# Designing a minibinder for acyl-coenzyme A thioesterase 13

The target is acyl-coenzyme A thioesterase 13 from Emiliania huxleyi.

Target sequence: MEVTAIGPEGVACSLVVSRALTNNYSTLHGGAIATIVDVVGTLAILGRDPLRPGISVEMNQSFCSAAAEGDRLEIHGSVLRLGKTLAFTEVTIRTGAAAKLVATGRHTKMFTAARGPSSLETFC

Starting binder sequence: GDAEEEAAAEVDIRMAAAFARFKSAHEQQNEAFAEKLRRILGKGDDDEDREEALREAAEEMIEMFEKFEEEVEEIKEDVEREIERFRRRERRRQ

Structure prediction before any mutation:
Amino acid sequence: MEVTAIGPEGVACSLVVSRALTNNYSTLHGGAIATIVDVVGTLAILGRDPLRPGISVEMNQSFCSAAAEGDRLEIHGSVLRLGKTLAFTEVTIRTGAAAKLVATGRHTKMFTAARGPSSLETFC
Amino acid sequence: GDAEEEAAAEVDIRMAAAFARFKSAHEQQNEAFAEKLRRILGKGDDDEDREEALREAAEEMIEMFEKFEEEVEEIKEDVEREIERFRRRERRRQ
């Protein structure tokens, strides 16, 4: 996986579907899609506010069409809302010249309280 | 049954376990990334330093994903080797 852009407006990644990421039908595995949503959603949060890690409290995905082994995925992550306690992100996965929608995902992360007084400002 | 179907089922089980391990490791690494970034950004406020630190954290996260891909590939190769050993034994008995 390669990060092609990252900043406050979001993150863009490129990934070729390897054999490792395929199911028994040689298409992109649902678990790999969930993993991509997790990673890229986290990158989107870091691009907006790199000081707040967080833990997953809710994830969902819609599997819209298949992607085959060898397909190049164009993956975009963005922050829908960044609050004091929760971050809501959206990830889209597309492939091909027509940008066929392979999957979408939502990922909600909860920011954990910092233990040091200098680590996080109003986070808690 | 079919040895190919059993292999596919075994790969699915081990892949699900690998996905779960990656999710746990990823969450632990997210805290390490944030701590590292806080130290870097706390020392310098240059936009160029911030962008470099963000790129570095992203690269570490991508390396973790690539190691995960390697782990899953090894799972598939291991299962394939076990099935081929089983098939060789069955051929000798027949």
């Amino acid at each position: 996986m390669e990060v092609t852009a990252i900043g406050p407006e979001g993150v863009a990644c490129s990934l070729v579907v390897s054999r490792a990421l395929t199911n028994n039908y040689s298409t992109l595995h649902g678990g790999a899609i969930a993993t991509i949503v997790d990673v890229v959603g986290t990158l989107a949060i870091l691009g907006r506010d790199p000081l707040r890690p967080g833990i997953s409290v809710e994830m969902n995905q819609s599997f819209c069409s298949a992607a085959a082994e060898g397909d190049r995925l164009e993956i975009h992550g963005s922050v829908l809302r960044l609050g004091k306690t929760l971050a809501f992100t959206e990830v889209t996965i597309r492939t091909g010249a027509a940008a066929k929608l392979v999957a979408t995902g939502r990922h909600t992360k909860m920011f954990t309280a910092a233990r040091g007084p200098s680590s996080l400002e109003t986070f808690c | 049954g079919d040895a190919e179907e059993e292999a596919a089922a075994e790969v699915d089980i081990r892949m699900a376990a690998a996905f779960a391990r990656f999710k746990s490791a990823h969450e632990q690494q997210n805290e390490a990334f944030a701590e590292k970034l806080r130290r870097i950004l706390g020392k310098g406020d240059d936009d160029e330093d911030r962008e470099e630190a963000l790129r570095e954290a992203a690269e570490e996260m991508i390396e973790m994903f690539e190691k995960f891909e390697e782990e899953v590939e090894e799972i598939k190769e291991d299962v394939e080797r076990e099935i081929e050993r089983f098939r060789r034994r069955e051929r000798r008995r027949q």

All structures and effects on binding described here are computed predictions, not laboratory measurements.

## 1. A8R

Problem: Is A8R a neutral change as far as binding goes?

Solution: Yes, it is predicted to be neutral. In the binder's first helix, A8 only grazes target N24, while the longer arginine rests against it. The added contact brings no evident benefit, so the starting design remains the parent.

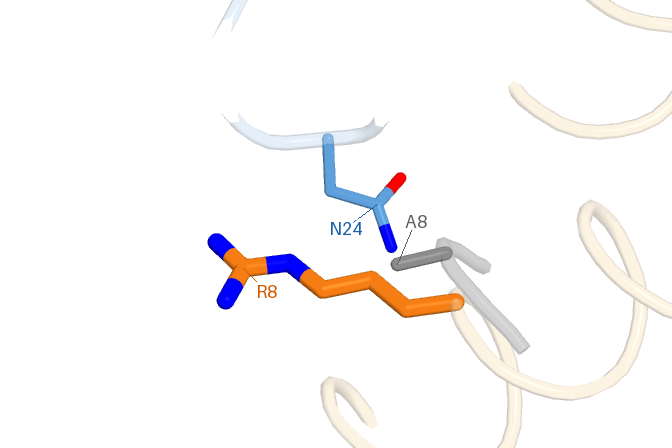
A8R beside target N24, with the old side chain gray, the new one orange and the target residue blue. The close-ups each come from a single predicted structure, whose polar contacts are dashed; some don't hold up in repeat predictions, and the text doesn't count them.

## 2. F19K

Problem: How does F19K alter the interaction between binder and target?

Solution: The predicted interaction is diminished. F19, in the first helix, lies against target H29, G31 and A32, whereas lysine meets target A34 instead. A flexible, charged chain probably covers this patch less well than a flat ring. The parent keeps F19.

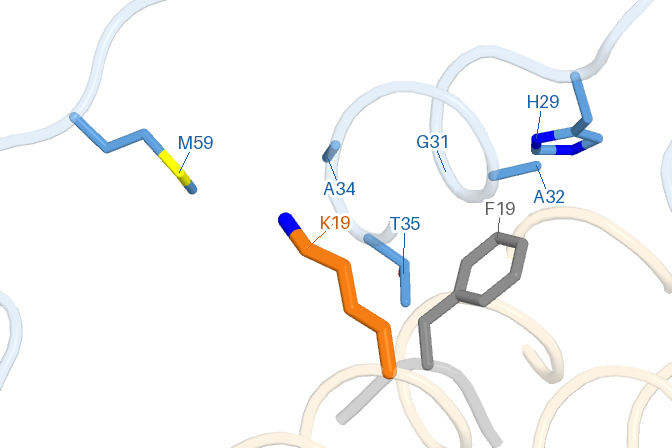
F19K among target H29, G31, A32 and A34.

## 3. H26F

Problem: Is binding impaired by H26F?

Solution: Not at all; predicted binding is enhanced. H26, in the first helix, hydrogen-bonds to target D38 and T42 and leans on V39 and T42. Phenylalanine gives up those bonds but fits against all three residues, while binder K23 loses its hydrogen bond to target S56. Nonpolar coverage of this target helix seems worth more than the bonds. This mutant becomes the parent.

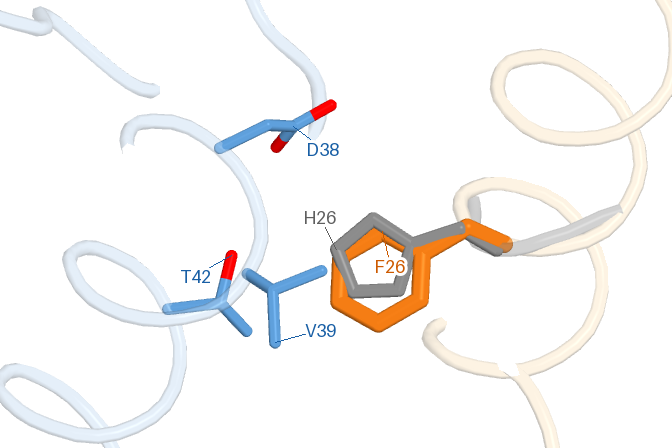
H26F with target D38, V39 and T42.

## 4. K23I+E80A

Problem: Is K23I+E80A neutral for binding?

Solution: No, it is predicted to be detrimental. In the first helix, K23I trades a salt bridge with target D38 for contact with target T35. In the second, E80A removes a salt bridge with target R19. This mutant alone cannot show which loss matters, and neither replacement is kept.

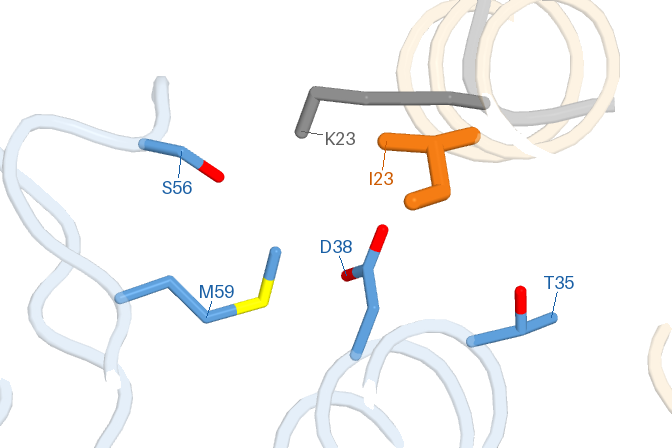
K23I with target T35, D38, S56 and M59.

## 5. A57M

Problem: What does A57M do to the interaction?

Solution: It leaves the modelled interaction essentially unaltered. A57, in the second helix, just brushes target L46, and methionine finds no lasting contact despite its length. Elsewhere, binder A8 settles against target N24. The parent is unchanged.

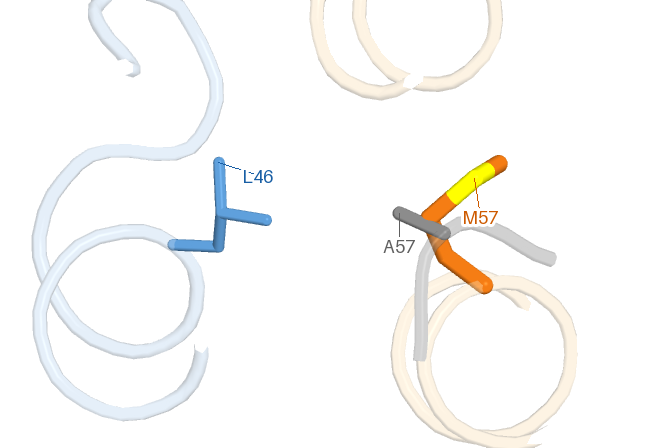
A57M near target L46.

## 6. D45P

Problem: Does D45P impair binding?

Solution: No, predicted binding is preserved. Position 45 lies in a binder loop, where neither aspartate nor proline steadily contacts the target. The loop presumably accommodates proline's constrained backbone, but the replacement is not adopted.

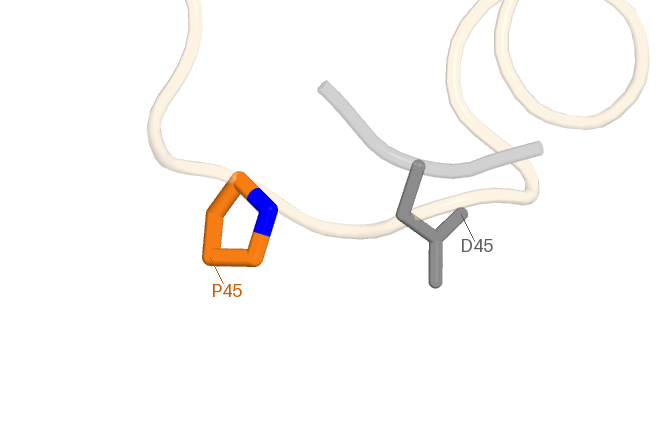
D45P, with the old binder overlaid on the new pose and no target residue near enough to draw.

## 7. M15Y+F22I

Problem: Is M15Y+F22I a neutral change?

Solution: No, it is predicted to be highly detrimental. In the first helix, M15 rests on target H29, and F22 on target T35 and V39. Neither new residue holds a steady contact. Tyrosine may fit poorly and isoleucine may lack reach, but their effects cannot be separated here. The parent stays.

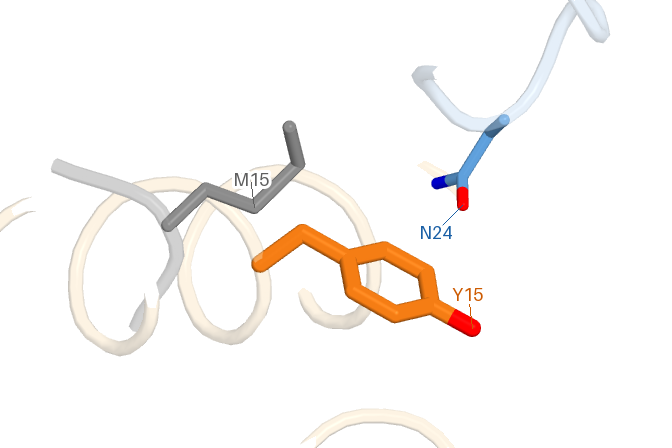
M15Y near target N24, with the old binder overlaid on the new pose.

## 8. E31D+E80R

Problem: How does E31D+E80R affect the interaction?

Solution: The computed interaction is about the same. In the parent's first helix, E31 has no persistent partner, and aspartate only skims target T112. E80R removes the salt bridge to target R19, suggesting that this pairing is dispensable. Neither replacement is carried forward.

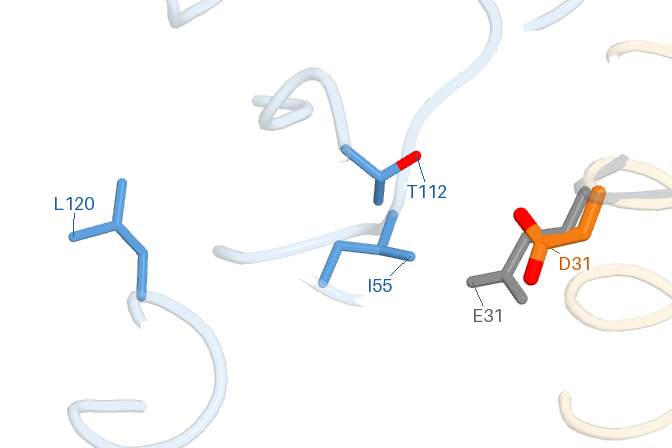
E31D with target I55, T112 and L120.

## 9. E80W

Problem: Is binding weakened by E80W?

Solution: No, it is expected to be preserved. Tryptophan hardly reaches target R19 and cannot form the salt bridge, while binder K23 regains its hydrogen bond to target S56. Such tolerance at position 80 makes K23I the likelier cause of the setback in mutant 4. The parent keeps E80.

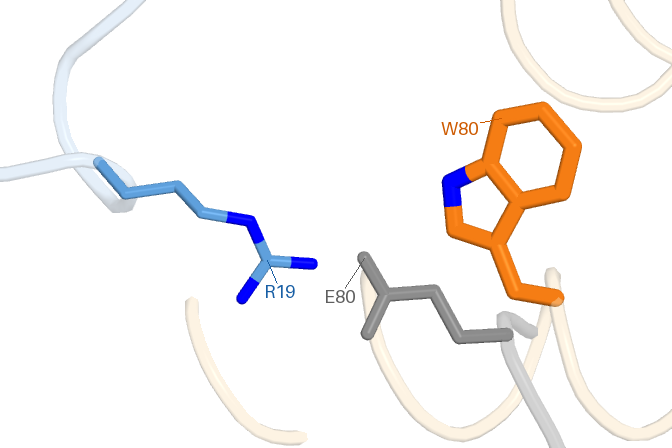
E80W beside target R19.

## 10. K76N

Problem: Is K76N neutral as far as binding goes?

Solution: No, predicted binding falls sharply. K76, in the second helix, hydrogen-bonds to the backbone of target R19 and T22 and to the T22 side chain, and lies along R19 and A20. Asparagine, uncharged and probably too short, merely grazes R19 and A20. New contacts between binder R38 and target L51 do not compensate, and K76 stays.

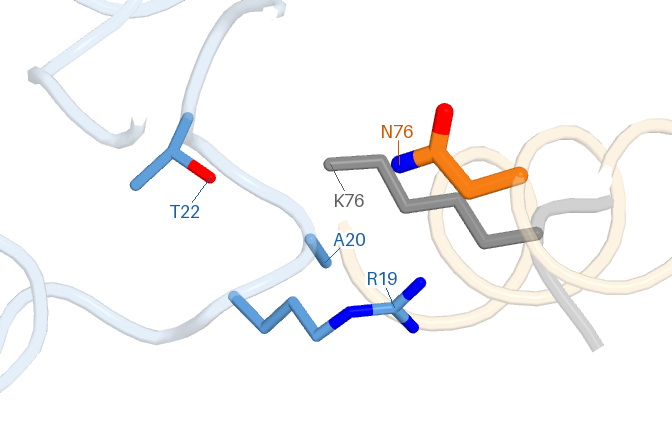
K76N with target R19, A20 and T22.

## 11. F22L

Problem: How does F22L change the interaction?

Solution: The predicted interaction is greatly diminished. F22 spans target T35 and V39, but leucine reaches only T35. Binder M61 gains contact with target V39 and loses it with L46. Hydrophobicity alone appears insufficient without the ring's size and shape, which also fits the result of mutant 7. The parent retains F22.

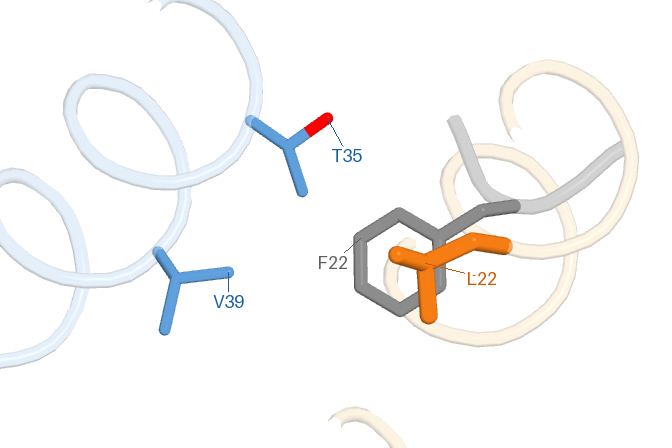
F22L with target T35 and V39.

## 12. A8D+V72L

Problem: Is binding impaired by A8D+V72L?

Solution: No, it is predicted to be enhanced. Aspartate sits against target N24, which alanine only brushes. In the second helix, leucine rests on target A20 as valine does. Binder K23 also recovers its hydrogen bond to target S56. Similar gains occur in neutral mutants, so the contacts do not clearly explain the improvement, and neither replacement can take sole credit. Both enter the new parent, alongside H26F.

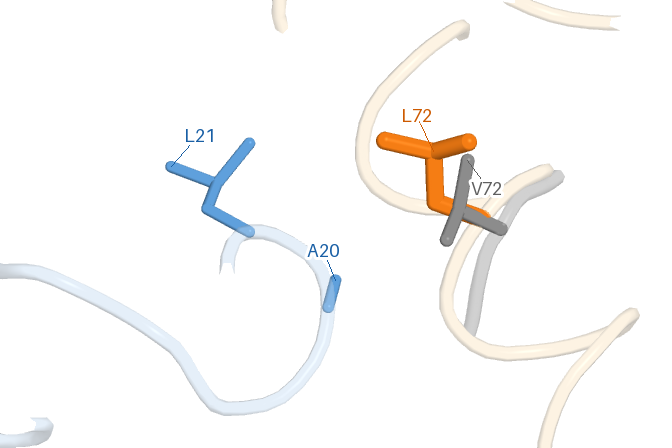
V72L with target A20 and L21.

## 13. E27D+K76Q

Problem: Is E27D+K76Q a neutral pair of replacements?

Solution: No, it is modelled as detrimental. In the first helix, E27D loses a hydrogen bond to the backbone of target S56 and puts its negative charge near target D38. Binder Q76 still bonds to the backbone of target R19 but loses A20 and T22. Either replacement could be responsible, and the parent stands.

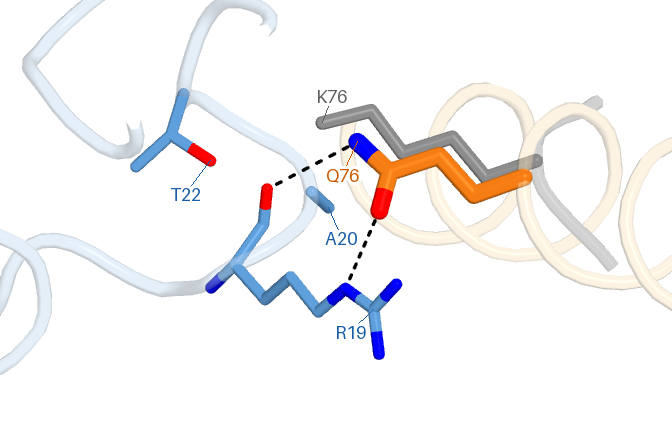
K76Q with target R19, A20 and T22.

## 14. R38T+L72Y

Problem: What effect does R38T+L72Y have on the interaction?

Solution: The computed interaction is much diminished. Position 38, in the first helix, only skims target L51 with either residue. Binder Y72 adds target L21 to the existing A20 contact, but binder K76 loses touch with A20, and binder E66 loses its hydrogen bond to the backbone of target M1. The bulky ring may disturb the fit, although this pair does not isolate it. Both replacements are dropped.

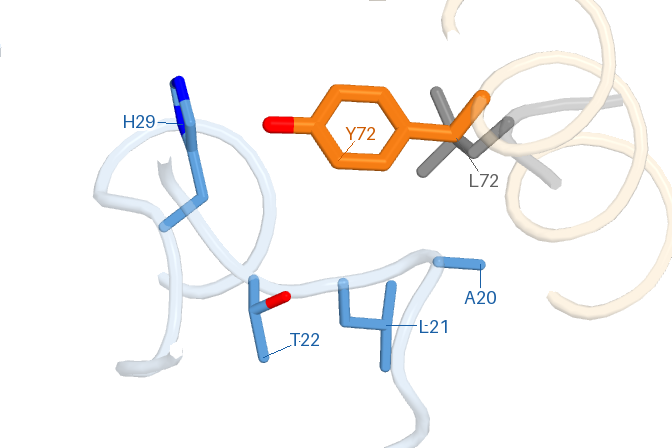
L72Y with target A20, L21, T22 and H29.

## 15. K76Q

Problem: Does K76Q alone impair binding?

Solution: Yes, predicted binding is impaired. Glutamine hydrogen-bonds to target R19 but lacks lysine's contacts with A20 and T22, and binder E73 loses its salt bridge to R19. The penalty is milder than with asparagine, perhaps because glutamine still reaches the target backbone. The parent keeps lysine.

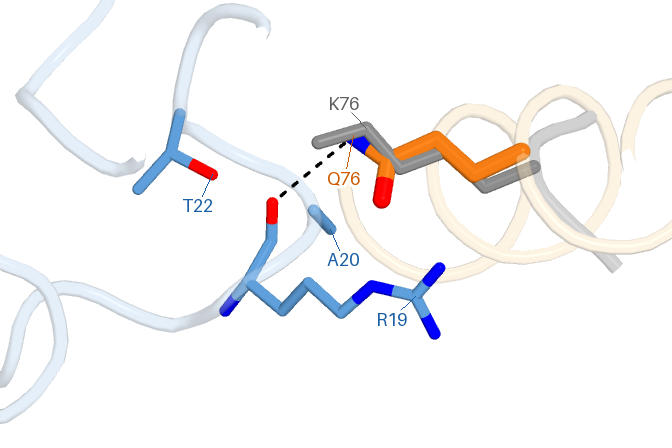
K76Q beside target R19, A20 and T22.

## 16. E27D

Problem: Is E27D alone neutral for binding?

Solution: Yes, it is predicted to be neutral, although aspartate again loses the bond to target S56 and sits near the like charge of target D38. This points to K76Q as the main liability in mutant 13. The bond from binder E66 to target M1 also disappears, so its loss probably does not explain mutant 14. The parent is unchanged.

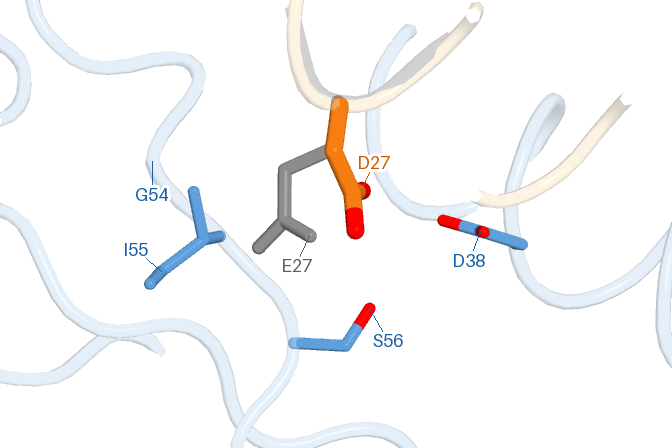
E27D with target D38, G54, I55 and S56.

## What the target wants from a binder

The best design is A8D+H26F+V72L. It is predicted to bind far better than the start, with a confidently modelled interface.

Final sequence: GDAEEEADAEVDIRMAAAFARFKSAFEQQNEAFAEKLRRILGKGDDDEDREEALREAAEEMIEMFEKFEEELEEIKEDVEREIERFRRRERRRQ

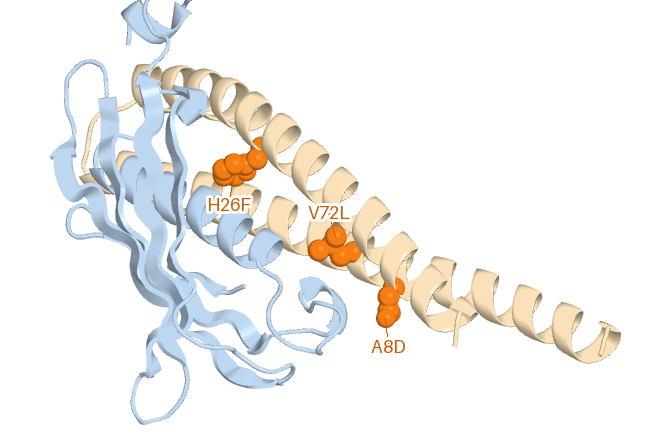
The final complex, with the target pale blue, the binder pale orange and the side chains that differ from the start as orange spheres.

The predictions favor phenylalanines along the binder's first helix: F19 against target H29, G31 and A32, F22 across target T35 and V39, and F26 over target D38, V39 and T42. Beside them, binder K23 is probably worth keeping for its salt bridge to target D38. On the second helix, they favor a long, positively charged K76 that reaches the backbone of target R19 and T22. Binder D8 and L72 are favored as a pair.

The predictions argue against lysine at binder position 19, smaller aliphatic residues at 22, neutral amides at 76 and, less certainly, tyrosine at 72. The tested replacements at 27, 31, 45 and 57 appear to matter little, as does the salt bridge at 80. Here, well-fitting rings and a well-placed lysine seem to count for more than preserving every polar contact.